Substitutions in an antibody Fv designed against RaiA

The target was the ribosome-associated translation inhibitor RaiA from the Patescibacteria group.

Target sequence: MHKIITGIHVEVTDAIREYTLEKLDSLEKYIPKDDTSAKVTVELEKTTAHHSNGDVFQAEAQLHIKGKDITIRAVEDDLYKAIDTLKDMLARELSSYKDKERSIFRRSAHRMKNLLKKLTN

Starting Fv, with heavy and light chains each numbered sequentially: VH: EVQLVESGGGLVQPGGSLRLSCAASGFTVSYYSMHWVRQAPGKGLEWVASIYTDDGSTSYADSVKGRFTISADTSKNTAYLQMNSLRAEDTAVYYCARAKLVYVVDGGYYTIIDYWGQGTLVTVSS VL: DIQMTQSPSSLSASVGDRVTITCRASQSISKYLAWYQQKPGKAPKLLIYSNDKLASGVPSRFSGSRSGTDFTLTISSLQPEDFATYYCQQYDSSTGMVTFGQGTKVEIK

The predicted pose of the binder on its target:
Amino acid sequence: MHKIITGIHVEVTDAIREYTLEKLDSLEKYIPKDDTSAKVTVELEKTTAHHSNGDVFQAEAQLHIKGKDITIRAVEDDLYKAIDTLKDMLARELSSYKDKERSIFRRSAHRMKNLLKKLTN
Amino acid sequence: EVQLVESGGGLVQPGGSLRLSCAASGFTVSYYSMHWVRQAPGKGLEWVASIYTDDGSTSYADSVKGRFTISADTSKNTAYLQMNSLRAEDTAVYYCARAKLVYVVDGGYYTIIDYWGQGTLVTVSS
Amino acid sequence: DIQMTQSPSSLSASVGDRVTITCRASQSISKYLAWYQQKPGKAPKLLIYSNDKLASGVPSRFSGSRSGTDFTLTISSLQPEDFATYYCQQYDSSTGMVTFGQGTKVEIK
């Protein structure tokens, strides 16, 4: 899986890059083995638009796999927390552990609609 | 090198039938949804039908419901459009299209068409 | 029924011009819209998805935005290869229906 890490108002140091890559590496097990073009782009951003007692950090991932593009954002008061939250959210969306019908790898938009109908009844 | 190759178009009289084929290469149809989109001469794009290969579910535009059937054969990596009871207004170039799911967590999901075939012309005329 | 109305339906522009195309839904719609480019005699090509994300290989002179129910495609500096017809596209997750706008033709002035 190709991994691209960029920063906006955040210097992506070797430490930040290595930590982020380690978290992304833990997700490789969820990627289909035959998807040789799988790519994840992570954008790390620092903002000061909020009135909190410190900086606000966002980690955004865009995962491109066969048949799907998945976008996830995590916002935290610490950059490493944002990266951790991002990884946990990606792992949940990639996992097929509990229910094959809820696995996003195999879902179409139409099947997502049918699954949601079942849950709301 | 994603390719979608449509075939089966031609001239047919009103009330007739045609079967369009879409041979896919460079990807496996089972990971994607497959669609037919048509374009009448000099007109815009009109979606016709979709098939979701994971569960075989289908959807159709109101203008073709009951007359057209979309299907797929994953072992042949091919999608089909069976067109029955054809009318003059069905005259168009028919594009086969591949789509992927875009999912924004906490923002919703939708389908986008990321590759199109070259199209095959269907002419319905007496 | 959701209808997509593009404006203008056609325009003439010169190389280097800034071009703006608007797509408006007839009612409140899903948050996300895609844009396609079609050259004469060719199949359409994806330009923008999720309102503002460029598809692979699409030049940065293309951009998209949303303001309420109005969605905008902008070409910051028109190039000779950009003369084409542009379509917006929406997906209705409740029905599974795909809807295209009627198209905007961009011609050389």
């Amino acid at each position: 899986m190709h991994k691209i890490i960029t920063g906006i108002h955040v210097e992506v140091t070797d430490a930040i890059r290595e930590y982020t890559l380690e978290k992304l590496d833990s997700l490789e097990k969820y990627i289909p083995k035959d998807d040789t073009s799988a790519k994840v782009t992570v954008e790390l951003e620092k903002t000061t638009a909020h009135h909190s007692n410190g900086d606000v950090f966002q980690a955004e991932a865009q995962l491109h796999i066969k048949g799907k593009d998945i976008t996830i954002r995590a916002v935290e008061d610490d950059l490493y927390k944002a990266i951790d939250t991002l990884k946990d959210m990606l792992a949940r969306e990639l996992s097929s552990y509990k229910d094959k019908e809820r696995s996003i790898f195999r879902r179409s938009a139409h099947r997502m609609k049918n699954l949601l109908k079942k849950l709301t009844n | 090198e994603v390719q979608l190759v449509e075939s089966g178009g031609g001239l047919v009289q009103p009330g007739g039938s045609l079967r369009l084929s879409c041979a896919a290469s460079g990807f496996t149809v089972s990971y994607y949804s497959m669609h037919w989109v048509r374009q009448a001469p000099g007109k815009g794009l009109e979606w016709v039908a979709s098939i979701y290969t994971d569960d075989g579910s289908t959807s159709y535009a109101d203008s073709v419901k009951g007359r057209f059937t979309i299907s797929a054969d994953t072992s042949k990596n091919t999608a089909y459009l069976q067109m029955n009871s054809l009318r003059a207004e069905d005259t168009a170039v028919y594009y086969c299209a591949r789509a992927k799911l875009v999912y924004v967590v906490d923002g919703g999901y939708y389908t986008i068409i990321d590759y199109w075939g070259q199209g095959t012309l269907v002419t319905v005329s007496s | 029924d959701i209808q997509m109305t593009q404006s203008p339906s056609s325009l003439s522009a010169s190389v280097g011009d800034r071009v703006t195309i608007t797509c408006r839904a007839s009612q409140s719609i899903s948050k996300y819209l895609a844009w396609y480019q079609q050259k004469p005699g060719k199949a359409p090509k994806l330009l923008i998805y999720s309102n503002d994300k460029l598809a692979s290989g699409v030049p940065s002179r293309f951009s998209g935005s949303r303001s309420g129910t109005d969605f905008t495609l902008t070409i910051s500096s028109l190039q000779p290869e950009d003369f084409a017809t542009y379509y917006c596209q929406q997906y209705d997750s409740s029905t599974g229906m795909v809807t295209f706008g009627q198209g905007t033709k961009v011609e050389i002035k």

Nothing was tested at the bench, and all structures and effects on binding are a model's predictions.

(1) Introduced together into the starting design, light Y91D and G96K produced a large predicted loss in binding. Light Tyr91, in CDR-L3, had rested against target Ala109, while light Gly96 had made no lasting contact. The variant could not be placed reliably on the target. Replacing an aromatic ring with a carboxylate beside a nonpolar residue may have been costly, as may replacing glycine with a long charged chain, but the two effects could not be separated.

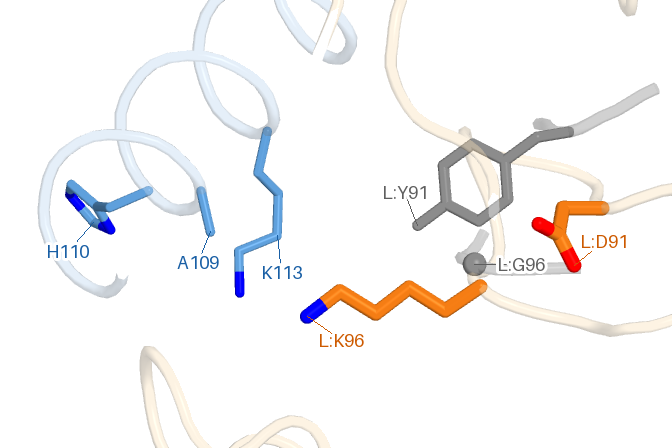
Light Y91D and G96K with target Ala109, His110 and Lys113; old side chains are gray, new ones orange and target residues blue. Dashes in these pictures mark polar contacts in a single prediction; the description keeps to bonds found in a majority of the models.

(2) Of the parent (the best design so far) and its heavy D55W variant, the better predicted binder was the parent. Heavy Asp55, in CDR-H2, had lain against target Arg111 and formed a salt bridge with it. Tryptophan is much bulkier and cannot pair with that charge, which may explain why no dependable binding arrangement emerged.

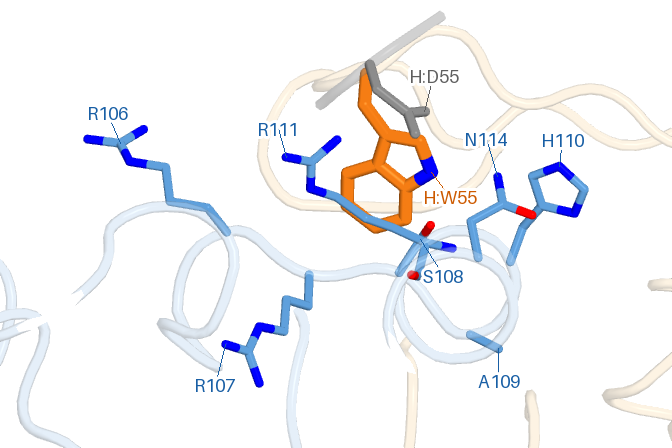
Heavy D55W, laid onto the parent's pose, with target residues Arg106 to Arg111 and Asn114.

(3) Relative to the parent, heavy G107E made the predicted interaction stronger. Neither glycine nor glutamate at this CDR-H3 position touched the target consistently, but the Fv shifted. Heavy Tyr31 gained contact with target Pro32, heavy Tyr103 with Ile72 and heavy Val105 with Arg73, while heavy Tyr52 left target Ser108 and heavy Leu101 left Lys68 and Ala109. The benefit was presumably indirect, perhaps through a less flexible loop or a loose attraction to Arg73. The variant became the parent.

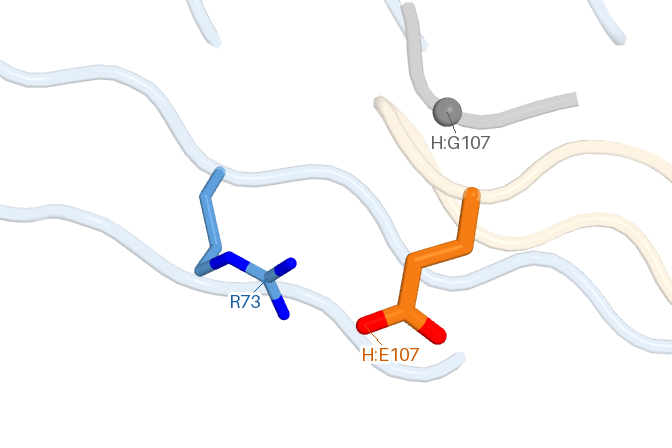
Heavy G107E with target Arg73.

(4) The predicted outcome for heavy D55E with Y109P, taking the new parent as the point of comparison, was a large loss. In the shifted parent, heavy Asp55 only grazed target Arg106, and heavy Tyr109 of CDR-H3 formed a hydrogen bond to target Glu93. The variant found no reliable placement. Glutamate retains the charge of aspartate, whereas proline removes the hydrogen-bonding side chain and constrains the backbone. Y109P was therefore the likelier cause on chemical grounds, although it was not tested alone.

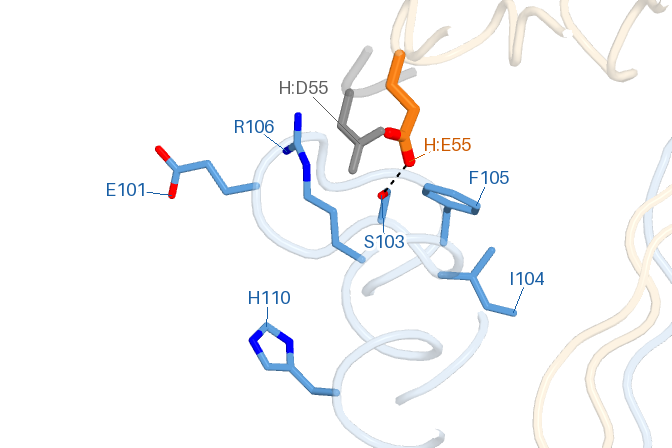
Heavy D55E with target Glu101, Ser103, Ile104, Phe105, Arg106 and His110.

(5) For heavy Y103F combined with Y109P, the modelled consequence for complex formation was a large loss. Heavy Tyr103, in CDR-H3, had paired its backbone with target Asp69 and Thr71, as neighbouring strands do in a β-sheet, and had contacted Ile72 and Glu93. Heavy Tyr109 had supplied the hydrogen bond to Glu93. Again the position of the Fv was uncertain. Phenylalanine keeps the ring and can make the same backbone bonds, so suspicion fell on the proline common to both variants, without clearing Y103F.

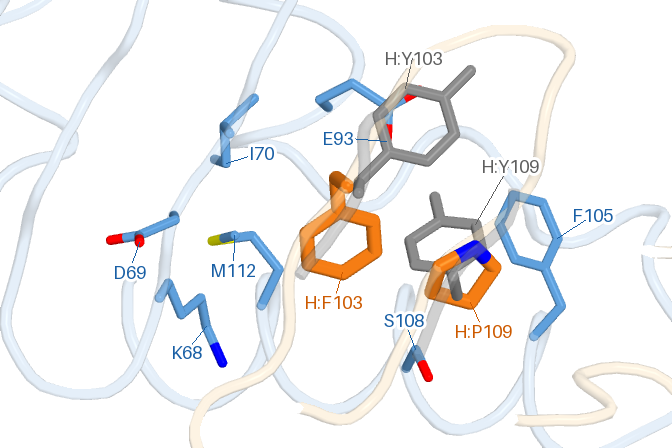
Heavy Y103F and Y109P with target Lys68, Asp69, Ile70, Glu93, Phe105, Ser108 and Met112.

(6) Placed in the parent, heavy V102E produced a large drop in predicted binding. Heavy Val102 had sat against target Asp69, within the stretch of CDR-H3 that runs along the target strand. No trustworthy complex was obtained with glutamate. The substitution probably brought two negative charges together, and it also removed a β-branched residue well suited to an extended backbone.

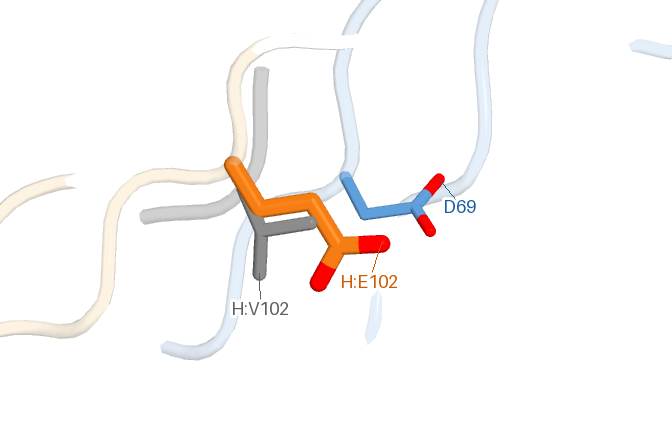
Heavy V102E, laid onto the parent's pose, with target Asp69.

(7) Between the parent and the heavy K100N variant, the parent was by far the better predicted binder. Heavy Lys100, in CDR-H3, had contacted target Gly67 and Asp69 and formed a salt bridge with the latter. The shorter, neutral asparagine kept only the Gly67 contact. The Fv moved, and heavy Tyr31 lost target Pro32 while heavy Tyr103 lost Ile72 and Glu93. New contacts, including a salt bridge from heavy Glu107 to target Arg73, did not compensate. Together with V102E, this suggested that charge complementarity around Asp69 mattered greatly.

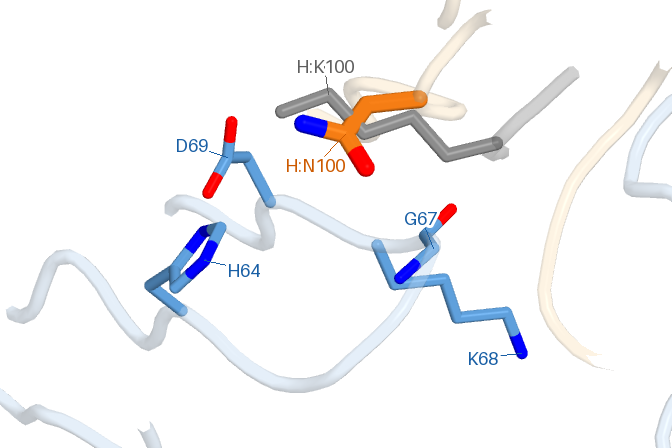
Heavy K100N with target His64, Gly67, Lys68 and Asp69.

(8) Compared with the parent, heavy G108P strengthened the modelled interaction. This CDR-H3 position had no persistent target contact before or after, but the complex rearranged. Heavy Leu101 regained target Lys68, heavy Tyr103 moved from Ile72 to Ile70, and heavy Val105 moved from Arg73 to Glu93. The hydrogen bond from heavy Tyr109 to target Glu93 disappeared, so it was evidently dispensable in this setting. Proline may have held the loop in a favourable shape, though the contacts alone did not establish this. The substitution was carried forward.

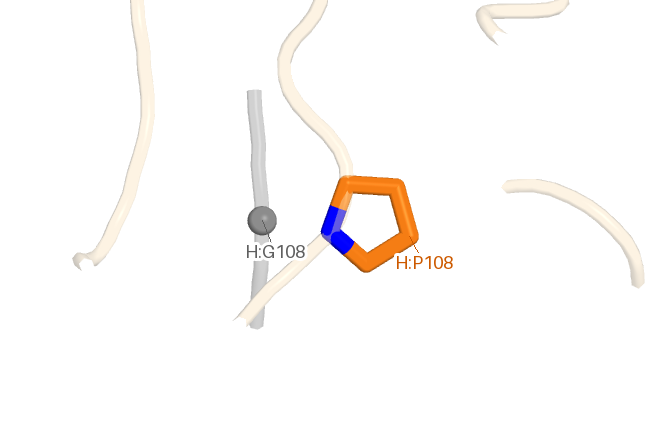
Heavy G108P, with no target residue close enough to be drawn.

(9) The outcome for heavy L101D, judged against that parent, was a loss in predicted binding. Heavy Leu101 had made backbone hydrogen bonds with target Gly67 and Asp69 and leaned on Lys68. Aspartate preserved the backbone bonds but exchanged the Lys68 contact for a salt bridge with target Arg107. Elsewhere, heavy Tyr103 gained target Ile72 and heavy Val105 lost Glu93. The new ion pair apparently did not repay the loss of nonpolar packing and the cost of stripping water from a carboxylate.

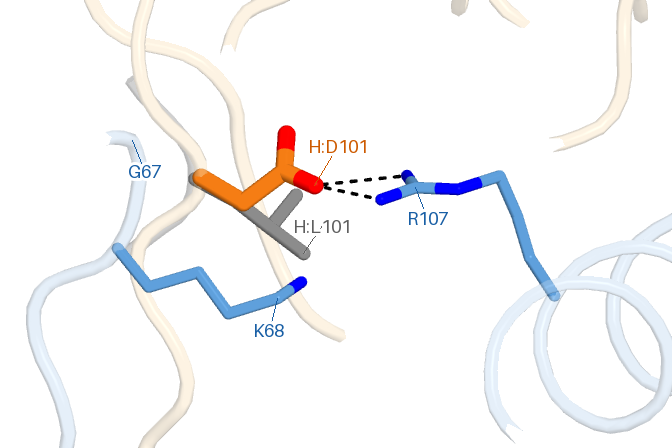
Heavy L101D with target Gly67, Lys68 and Arg107.

(10) For heavy S33F together with D106G, the computed effect on complex formation was a gain. Neither heavy Ser33 in CDR-H1 nor heavy Asp106 in CDR-H3 had engaged the target steadily. Phe33 now lay against target Phe105, and Gly106 brushed Arg111. As the Fv shifted, CDR-H2 met the same helical segment: heavy Tyr52 contacted target Ile104, heavy Asp55 formed a hydrogen bond to its backbone, and heavy Ser57 contacted Phe105. The aromatic ring plausibly suited this hydrophobic patch, and glycine may have let the loop resettle, but neither could be credited alone. Both were retained.

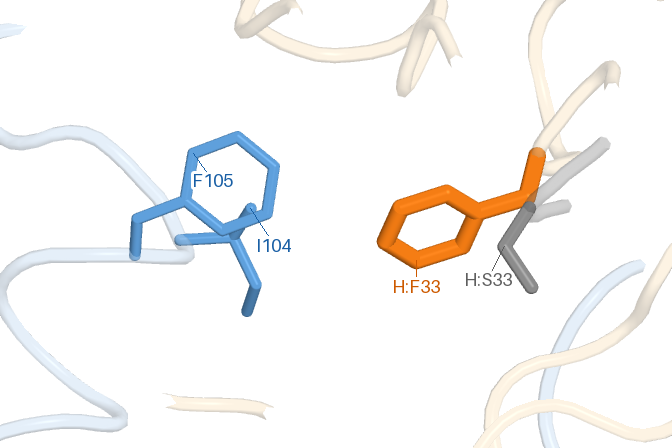
Heavy S33F with target Ile104 and Phe105.

(11) Added to the parent, heavy D54L produced no net change in predicted binding. Heavy Asp54, in CDR-H2, had lacked a regular partner, whereas leucine reached target Tyr97. However, heavy Tyr31 lost its hydrogen bond to target Asp34, heavy Phe33 lost Phe105 and light Ser94 lost Ala109. The new hydrophobic contact appeared to be offset by these losses, and the parent was kept.

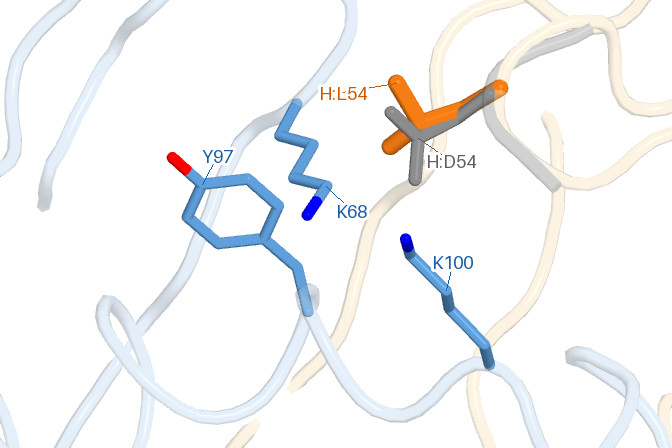
Heavy D54L with target Lys68, Tyr97 and Lys100.

(12) Of the parent and the heavy Y31E variant, neither was clearly the better predicted binder. Heavy Tyr31, in CDR-H1, had touched target Pro32, Asp34 and Lys66, with a hydrogen bond to Asp34. Glutamate kept only the Lys66 contact. Heavy Asp55 gained target Ser103, while heavy Ser59 lost Phe105 and light Ser94 lost Ala109. The tyrosine thus seemed to contribute less than its contacts implied, unless a negative charge near Lys66 made up the difference. The substitution was not adopted.

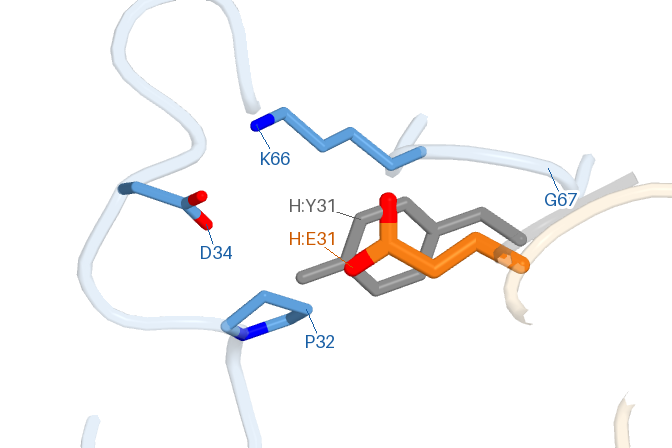
Heavy Y31E with target Pro32, Asp34, Lys66 and Gly67.

(13) Relative to the parent, heavy Y109H with light I29Y left the predicted interaction neither stronger nor weaker. Heavy Tyr109 had by now settled against target Ile104 and Ser108. Histidine kept Ile104, added Phe105, and formed hydrogen bonds to Ser108 through both backbone and side chain. In CDR-L1, light Ile29 had rested on target Met112, which tyrosine scarcely reached. A gain at one position may have cancelled a loss at the other, or both may have been neutral. The parent remained unchanged.

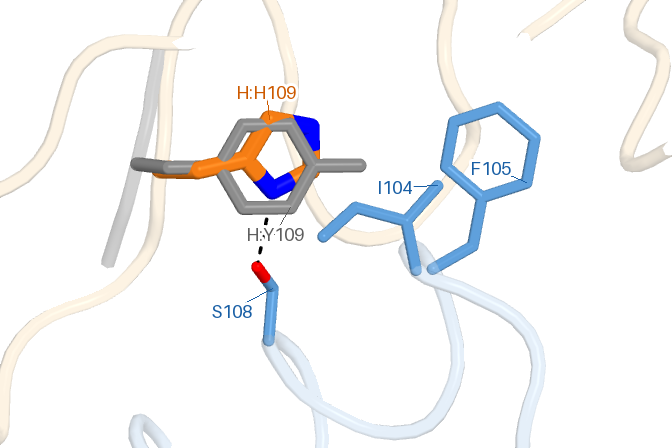
Heavy Y109H with target Ile104, Phe105 and Ser108.

(14) The predicted result of heavy Y103S with G106R, set against the parent, was a loss. The ring of heavy Tyr103 had contacted target Ile70, Glu93 and Arg111. Serine kept the backbone pairing and a hydrogen bond to Glu93, and added one to Arg111, but gave up the packing. Heavy Gly106 had lightly touched target Arg111, whereas arginine put a positive charge near target Lys118. The backbones of heavy Val104 and Glu107 gained hydrogen bonds to Arg111, and heavy Tyr109 reached Arg107, but heavy Val105 lost Glu93. Lost packing, charge repulsion or both probably outweighed the added bonds.

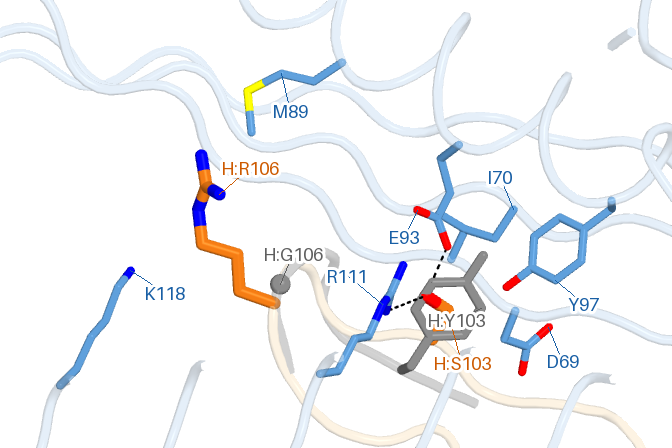
Heavy Y103S and G106R with target Asp69, Ile70, Met89, Glu93, Tyr97, Arg111 and Lys118.

(15) For heavy G106S, the modelled consequence for complex formation was no appreciable difference. Like glycine, serine made only marginal contact with target Arg111, and heavy Tyr109 gained a contact with target Arg107. A small neutral side chain was evidently tolerated, suggesting that the special flexibility of glycine was not required. The parent was retained.

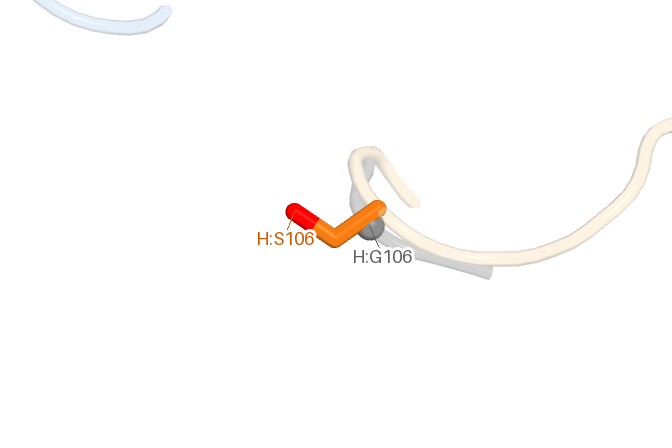
Heavy G106S, with no target residue close enough to be drawn.

The best design overall was variant 10, carrying heavy S33F, D106G, G107E and G108P with an unchanged light chain. It was predicted to bind far better than the starting Fv, and its interface was modelled with confidence.

Final sequence: VH: EVQLVESGGGLVQPGGSLRLSCAASGFTVSYYFMHWVRQAPGKGLEWVASIYTDDGSTSYADSVKGRFTISADTSKNTAYLQMNSLRAEDTAVYYCARAKLVYVVGEPYYTIIDYWGQGTLVTVSS VL: DIQMTQSPSSLSASVGDRVTITCRASQSISKYLAWYQQKPGKAPKLLIYSNDKLASGVPSRFSGSRSGTDFTLTISSLQPEDFATYYCQQYDSSTGMVTFGQGTKVEIK

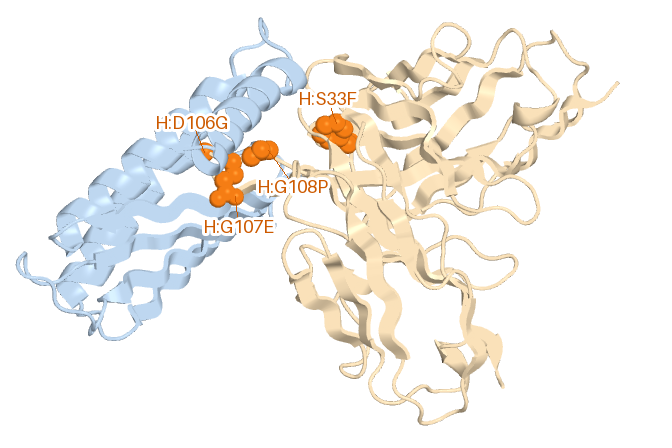
The whole final complex, with the target pale blue, the Fv pale orange and the side chains that differ from the start as orange spheres.

The predictions favoured a binder that lays CDR-H3 along target residues Gly67 to Ile72, paired through the backbones of heavy Leu101, Tyr103 and Val105. Along this strand they favoured a positive side chain at heavy 100 to meet target Asp69, and nonpolar ones at heavy 101 and 102. An aromatic ring at heavy 103 fitted against target Ile70, Glu93 and Arg111, although its contribution was never isolated. Further along the loop, glutamate at heavy 107 and proline at 108 helped, apparently indirectly, and a small neutral residue suited 106.

The second surface was the target helix bearing Ile104, Phe105 and Met112. The best design covered it mainly with aromatic and nonpolar side chains: heavy Phe33, Tyr52, Pro108 and Tyr109, and light Ile29. Heavy 31 and 54 tolerated the replacements tried. The predictions argued against acidic residues at heavy 101 or 102, removal of the charge at heavy 100, and tryptophan at heavy 55. Less certainly, because they were tested only in pairs, they also discouraged proline at heavy 109, serine at heavy 103 with arginine at 106, and new charges at light 91 and 96.